# Mutations in a minibinder against a bacterial HEPN domain-containing protein

The target is a bacterial HEPN domain-containing protein.

Target sequence: MTPEATGYLDKARRCLAFARTNLDVGLGNDAGRNAYLAAFHAAQALIFERTGRVAKSHHGVHAEFNRLAQDEARLDTGCRRFLAQSYNLKAVADYEIGADSEIPLDRAAMAVTGAGRFVERLAEALGINPA

Starting binder sequence: MFEELKEIALSFLLKGKDDVSSFDKDGFFFEVFLDAEERVLSAFIFDIESDEFLASLNYSYEKNPTREEAEKIYEKMEKDVKKVIKKWKSQ

In silico complex, binder last:
């Protein structure tokens, strides 16, 4: 795994740690945002390792991840969909936080659990050297 | 236009399995995905130039919908997409 891809995975793991702390102290929006960012940076790691390039925009990372993940035997369809699904929570936290919008803690907990699984699956796909 | 969006939306609803697909059209990025467990079809719309997130559109469906039922869900999605794009362009 390249140093750049390792760097993106390290960012993903930091975001995951922040998300878990946010959840522990009852900060649902922050937990959801950081769960998404963990998935986002893990997706960047895959993109860089497979292509030598990386998108920085949300739509660009989603487009490249969706294209590449179709061919990743270690990523089931639920995992492939997770990046899009987790963005929905970031959208609530950032864009739909008008009056009274708050991510329920049970939804945030599911997102953090899913992000942990997503990061581990991508780390496994990237950490196991294909022969 | 809406030909790609319709094709993806109907395919996902009729297959009824977790999936994701995306495409660019007319300066917008569309990301369509299905949560088979919760039975929700979703679509995201981004403006490509600005990377602005314009909308999250979500539609519940009954398990194993008929073609007619799936088309009704898509028609609602198409109307909502038109409203989102119209609002965006009017700004």
């Amino acid at each position: 795994m390249t140093p750049e891809a390792t760097g993106y995975l390290d960012k993903a793991r930091r975001c995951l740690a922040f998300a878990r702390t946010n959840l522990d102290v009852g900060l649902g929006n922050d937990a959801g945002r950081n769960a998404y960012l963990a998935a986002f940076h893990a997706a960047q790691a895959l993109i860089f390792e497979r292509t030598g390039r990386v998108a920085k925009s949300h739509h660009g990372v989603h487009a490249e991840f969706n294209r590449l993940a179709q061919d990743e035997a270690r990523l089931d369809t639920g995992c492939r969909r997770f990046l899009a699904q987790s963005y929905n929570l970031k959208a609530v936290a950032d864009y739909e936080i008008g009056a009274d919008s708050e991510i329920p803690l049970d939804r945030a907990a599911m997102a953090v659990t899913g992000a942990g699984r997503f990061v581990e699956r991508l780390a496994e796909a990237l950490g196991i050297n294909p022969a | 236009m809406f030909e790609e969006l319709k094709e993806i939306a109907l395919s996902f609803l009729l297959k009824g399995k977790d999936d994701v697909s995306s495409f660019d059209k007319d300066g917008f990025f569309f990301e369509v995905f299905l949560d088979a467990e919760e039975r929700v079809l979703s679509a995201f719309i981004f403006d490509i130039e600005s990377d602005e997130f314009l909308a999250s559109l979500n539609y519940s469906y009954e398990k194993n919908p008929t073609r007619e039922e799936a088309e009704k869900i898509y028609e609602k999605m198409e109307k909502d997409v038109k409203k989102v794009i119209k609002k965006w362009k009017s700004q």

All structures and binding outcomes described here come from computation, not from measurement.

## Asp35Thr + Ala43Ile + Phe53Asn

Carrying Asp35Thr + Ala43Ile + Phe53Asn, the binder is predicted to attach far more firmly. On strand 2, Thr35 gives up a salt bridge to target Arg81 and a hydrogen bond to Gln85. Loop residue 53 stops packing against target Tyr87, Ala91 and Tyr95, and position 43 makes no lasting contact. Target Asn88 gains contact with binder Phe33 and switches its hydrogen bond from binder Ser56 to Asn58. No single mutation can be credited, and this design becomes the parent.

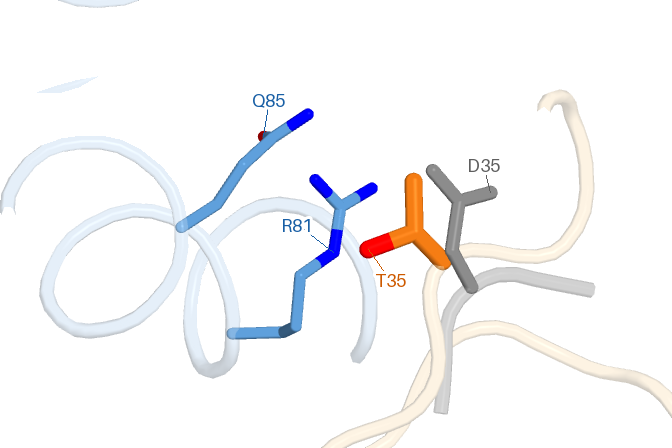
Asp35Thr beside target Arg81 and Gln85, with the old side chain gray, the new one orange and target residues blue. Dashes in these pictures mark polar contacts in a single prediction; the discussion ignores those that don't recur across predictions.

## Asn53Gln

The Asn53Gln variant's predicted affinity sinks far below the parent's. Both amides only graze target Tyr87, and binder Ser56 regains its hydrogen bond to target Asn88. These contacts do not explain the cost of one extra methylene group. Asn53 stays.

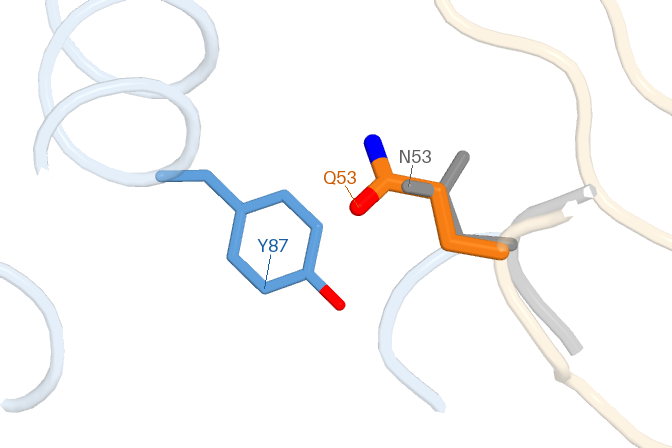
Asn53Gln beside target Tyr87.

## Asp19Leu + Leu34Phe + Ser42Asn

The Asp19Leu + Leu34Phe + Ser42Asn variant's modelled grip is looser than the parent's. All three strand positions only skim the target, so the effect may be indirect: binder Val20, Phe46 and Asn58 lose contacts with target Asn66, His58 and Asn88, respectively. The parent is retained.

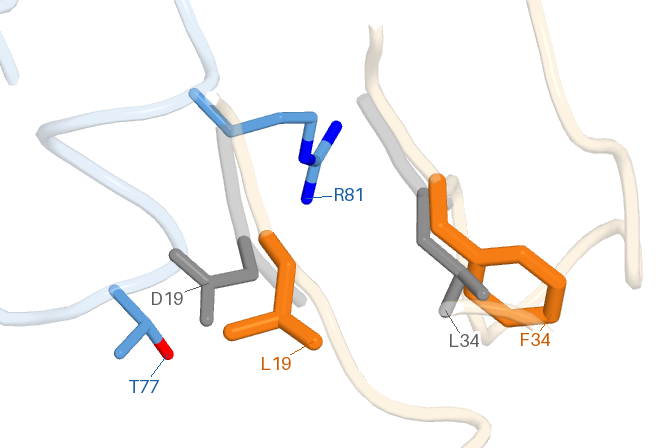
Asp19Leu and Leu34Phe with target Thr77 and Arg81.

## Phe33Ala + Phe44Leu

Where Phe33Ala + Phe44Leu is introduced, predicted affinity climbs. On strand 2, Phe33 lies against target Arg81, Ala84, Gln85 and Asn88, whereas alanine only brushes the first two. On strand 3, Leu44 keeps contact with target Tyr87 and Asn88 but leaves Ala84. Binder Asp18 and Asn53 gain packing against target Thr77 and Tyr87, respectively, suggesting that smaller side chains let the sheet settle differently. Both mutations enter the parent.

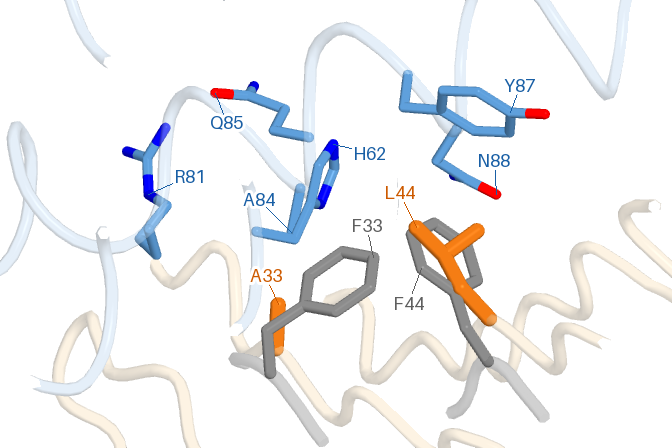
Phe33Ala and Phe44Leu with target Arg81, Ala84, Gln85, Tyr87 and Asn88.

## Glu31Ala + Glu37Asp + Phe46Ile

With Glu31Ala + Glu37Asp + Phe46Ile, the binder is expected to attach far less firmly. No reliable complex emerges. In the parent, Glu31 hydrogen-bonds to target His62 and Asn66, and Phe46 rests against target His58, His59 and Tyr87. Their replacement probably matters more than that of binder Glu37, which has no stable contact. None is kept.

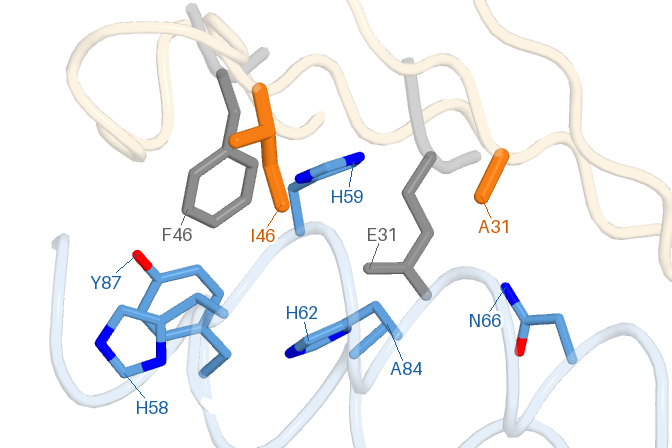
Glu31Ala and Phe46Ile with target His58, His59, His62, Asn66, Ala84 and Tyr87.

## Asp19Glu + Thr35Tyr + Ser42Gln

The Asp19Glu + Thr35Tyr + Ser42Gln variant's computed affinity falls far below the parent's. Tyr35 packs against target Arg81 and Gln85 and hydrogen-bonds to the latter's backbone, while Gln42 reaches target Asn88. However, Glu19 has no lasting contact, and binder Asp18 loses its hold on target Thr77 and Gly78. The added contacts apparently do not compensate, and the parent stands.

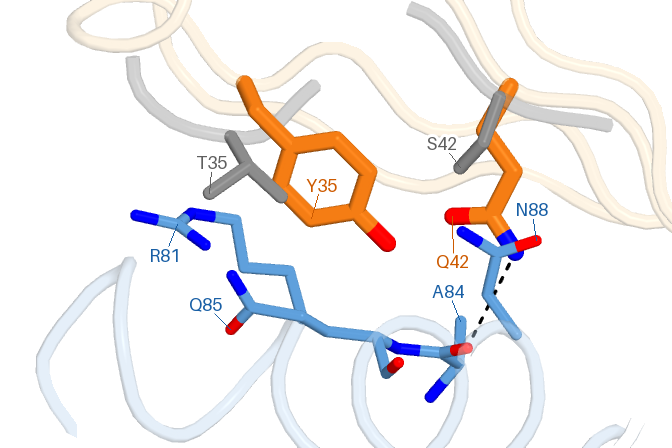
Thr35Tyr and Ser42Gln with target Arg81, Ala84, Gln85 and Asn88.

## Phe29Tyr + Asn58Asp

The Phe29Tyr + Asn58Asp variant's predicted grip is much looser than the parent's. Tyr29 keeps the ring's packing against target His59, His62 and Ala63 and adds hydrogen bonds to the Ala63 backbone and Asn66, while binder Ser22 loses its own bond to Asn66. On strand 4, Asp58 still bonds to target Asn88. Burying a hydroxyl or a charge may be costly, but the two effects cannot be separated. Both mutations are dropped.

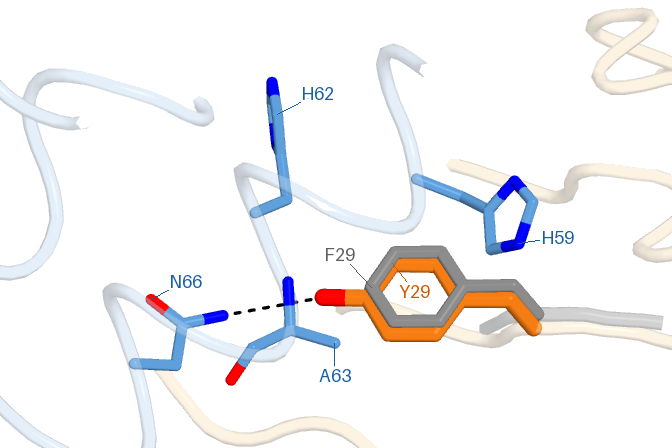
Phe29Tyr with target His59, His62, Ala63 and Asn66.

## Asp19Ile

Where Asp19Ile is made, computed affinity drops sharply. Either side chain only grazes target Arg81, but its neighbors suffer: binder Asp18 loses a backbone hydrogen bond to target Thr77, and Val20 loses packing against target Arg80. Position 19 may help to position strand 1, consistent with the losses in the designs containing leucine or glutamate there. Asp19 stays.

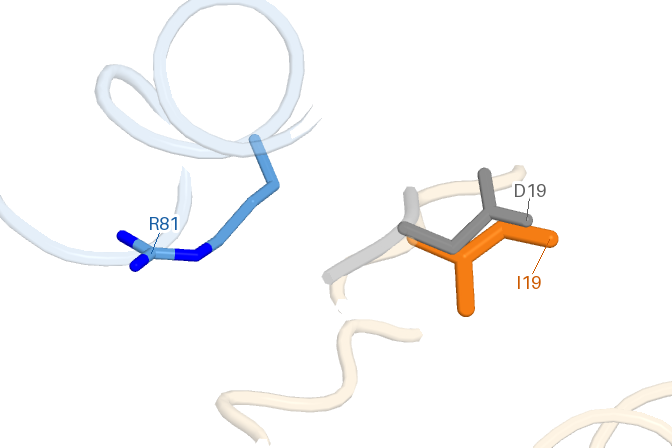
Asp19Ile beside target Arg81.

## Phe29Met + Leu44Gln + Asp51Asn

Carrying Phe29Met + Leu44Gln + Asp51Asn, the binder is predicted to attach much less firmly. Its placement on the target becomes uncertain. In the parent, loop residue Asp51 sits against target Ser57, His58 and His59 and hydrogen-bonds to both histidines' backbones. A carboxylate suits such a site at the start of a helix, and a neutral amide may serve less well. The simultaneous loss of binder Phe29 and Leu44 prevents assigning a cause. The parent is unchanged.

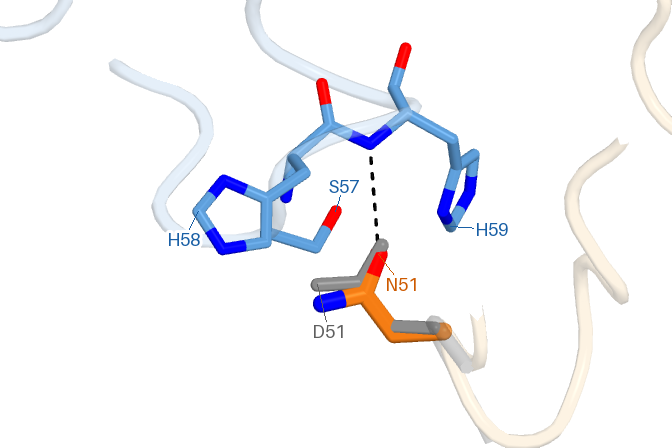
Asp51Asn with target Ser57, His58 and His59.

## Glu31Ala

The Glu31Ala variant's predicted affinity sinks below the parent's. Alanine on strand 2 forfeits the hydrogen bonds to target His62 and Asn66 and the packing against His62 and Ala84. The decline is milder than with Glu31Ala + Glu37Asp + Phe46Ile, implying that at least one of the other mutations adds to that loss. Glu31 is retained.

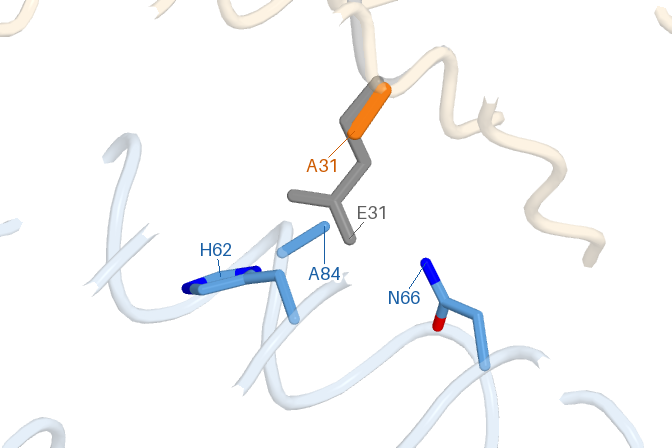
Glu31Ala with target His62, Asn66 and Ala84.

## Leu44Asn

The Leu44Asn variant's modelled grip is tighter than the parent's. Leucine offers only packing against target Tyr87 and Asn88. Asparagine, similar in size, leaves Tyr87 but hydrogen-bonds to Asn88 and the backbone of target Ala84. On binder strand 4, Ser56 now packs against Asn88 and Leu57 forms a backbone hydrogen bond with it. A short amide appears to match this polar patch of helix, and Asn44 enters the parent.

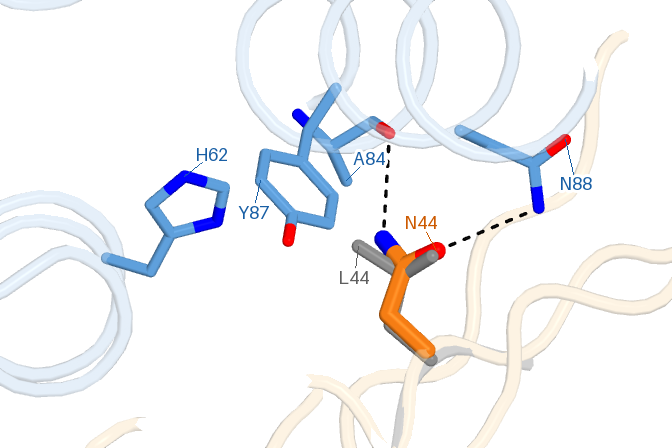
Leu44Asn with target His62, Ala84, Tyr87 and Asn88.

## Asp18Gln + Glu31Tyr + Ser42Thr

Where Asp18Gln + Glu31Tyr + Ser42Thr is introduced, predicted affinity falls steeply. No dependable binding arrangement is found. Gln18 lacks the charge for the salt bridge to target Arg81, and Tyr31 puts a bulky ring where glutamate bonds to target His62 and Asn66. Either could outweigh the change at binder Ser42, which only brushes target Asn88. All three are discarded.

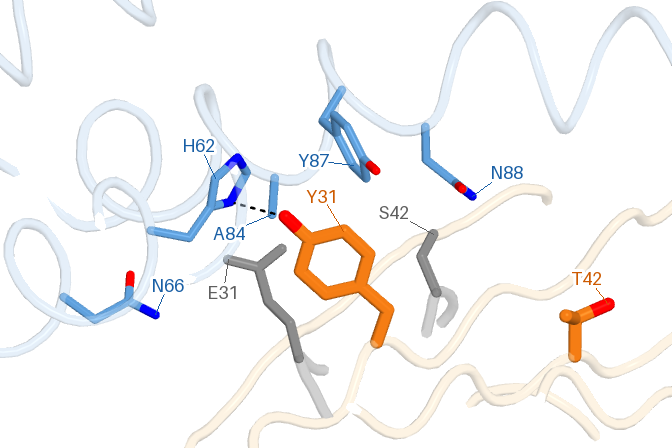
Glu31Tyr and Ser42Thr with target His62, Asn66, Ala84, Tyr87 and Asn88.

## Asp18Glu

Carrying Asp18Glu, the binder is expected to attach about as firmly as the parent. The longer acid preserves the salt bridge to target Arg81 and the packing against Thr77 and Gly78. Extra packing against Arg81 and a backbone hydrogen bond to Thr77 bring no clear benefit, so Asp18 stays.

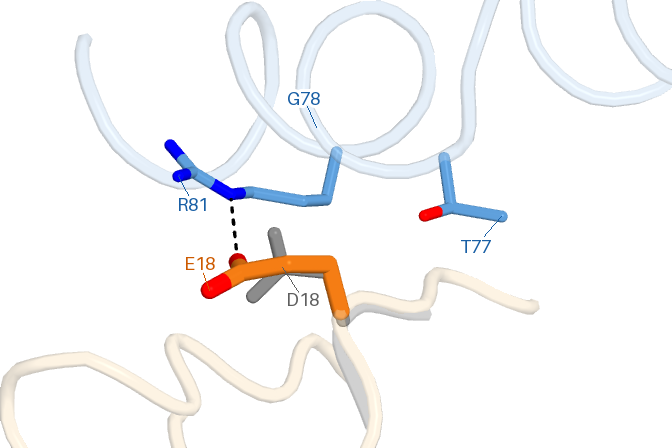
Asp18Glu with target Thr77, Gly78 and Arg81.

## Glu31Trp

The Glu31Trp variant's computed affinity sinks far below the parent's. The binder cannot be placed with confidence. The indole cannot reproduce the carboxylate's bonds to target His62 and Asn66 and probably also crowds the site, which would explain a heavier penalty than alanine's. Glu31 remains.

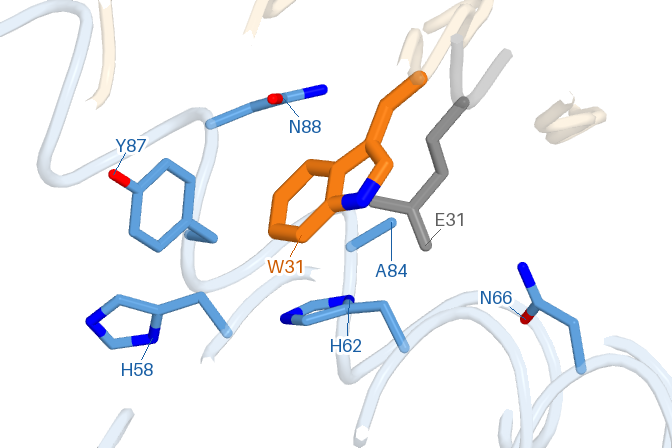
Glu31Trp with nearby target residues, including His62, Asn66 and Ala84.

## Phe2Tyr + Ser22Asn + Ser42Gly

The Phe2Tyr + Ser22Asn + Ser42Gly variant's predicted grip is not appreciably tighter or looser than the parent's. Helix position 2 makes no lasting contact, and position 42 remains marginal. Asn22 replaces serine's hydrogen bond to target Asn66 with packing, while binder Val20 and Glu31 lose their contacts with Asn66. That site appears to tolerate some rearrangement, but the parent is kept.

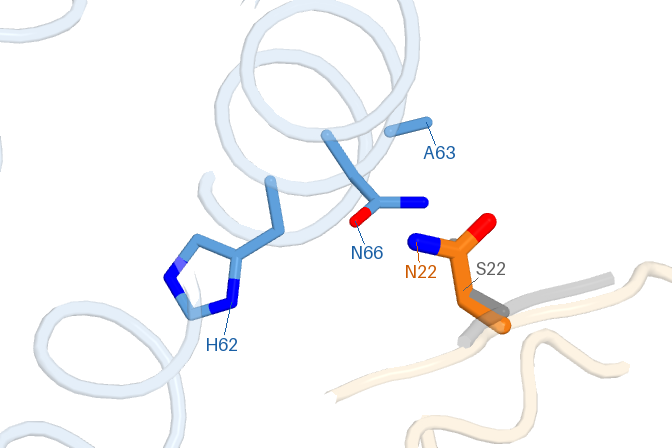
Ser22Asn with target His62, Ala63 and Asn66.

## Val20Ile + Phe46Trp + Leu54Lys

Where Val20Ile + Phe46Trp + Leu54Lys is introduced, modelled affinity drops markedly. Ile20 retains target Arg80 and Arg81 but loses Asn66. Trp46 adds target His62 to the phenylalanine's contacts, and Lys54 loses a faint contact with target Tyr95. Extra bulk may disturb the fit, although the contacts do not single out a cause. None is carried forward.

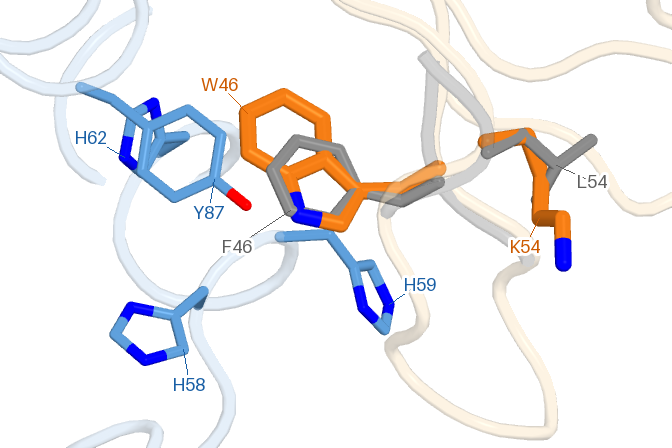
Phe46Trp and Leu54Lys with target His58, His59, His62 and Tyr87.

## Phe33Ala + Asp35Thr + Ala43Ile + Phe44Asn + Phe53Asn

The best design is the parent established by Leu44Asn, with these five differences from the start. It is predicted to bind far better than the starting binder, through a confidently modelled interface that also includes a salt bridge from binder Glu38 to target Arg107.

Final binder sequence: MFEELKEIALSFLLKGKDDVSSFDKDGFFFEVALTAEERVLSINIFDIESDENLASLNYSYEKNPTREEAEKIYEKMEKDVKKVIKKWKSQ

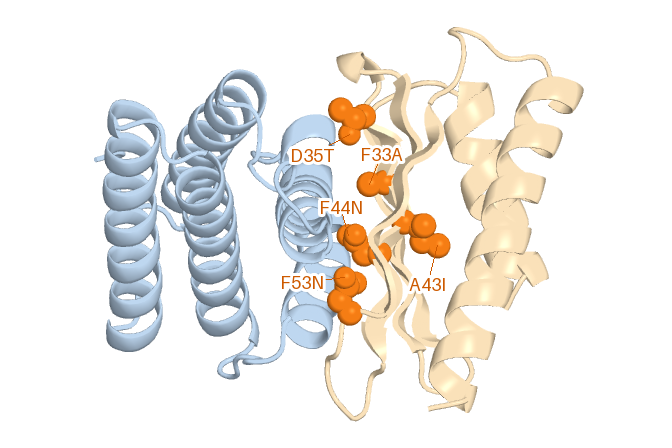
The final complex, with the target pale blue, the binder pale orange and side chains that differ from the start as orange spheres.

The predictions favor a binder sheet laid against the target's helices. Phe29 and Phe46 cover the area around target His58, His59, His62 and Tyr87, while Val20 meets target Arg80 and Arg81. Acids suit three binder positions: Glu31 for target His62 and Asn66, Asp51 for the backbone of target His58 and His59, and either aspartate or glutamate at 18 for target Arg81. Target Asn88 is served by short amides, binder Asn44 and Asn58. Smaller residues at binder positions 33 and 53 and threonine at 35 are favored, though only as parts of combined changes.

The predictions argue against alanine or large rings at binder position 31, replacing Asp19, and lengthening Asn53 to glutamine. Every design that alters Phe29, Phe46 or Asp51 also fares much worse, always alongside other mutations. Overall, they favor compact side chains with well-placed hydrogen bonds over bulk that merely adds contacts.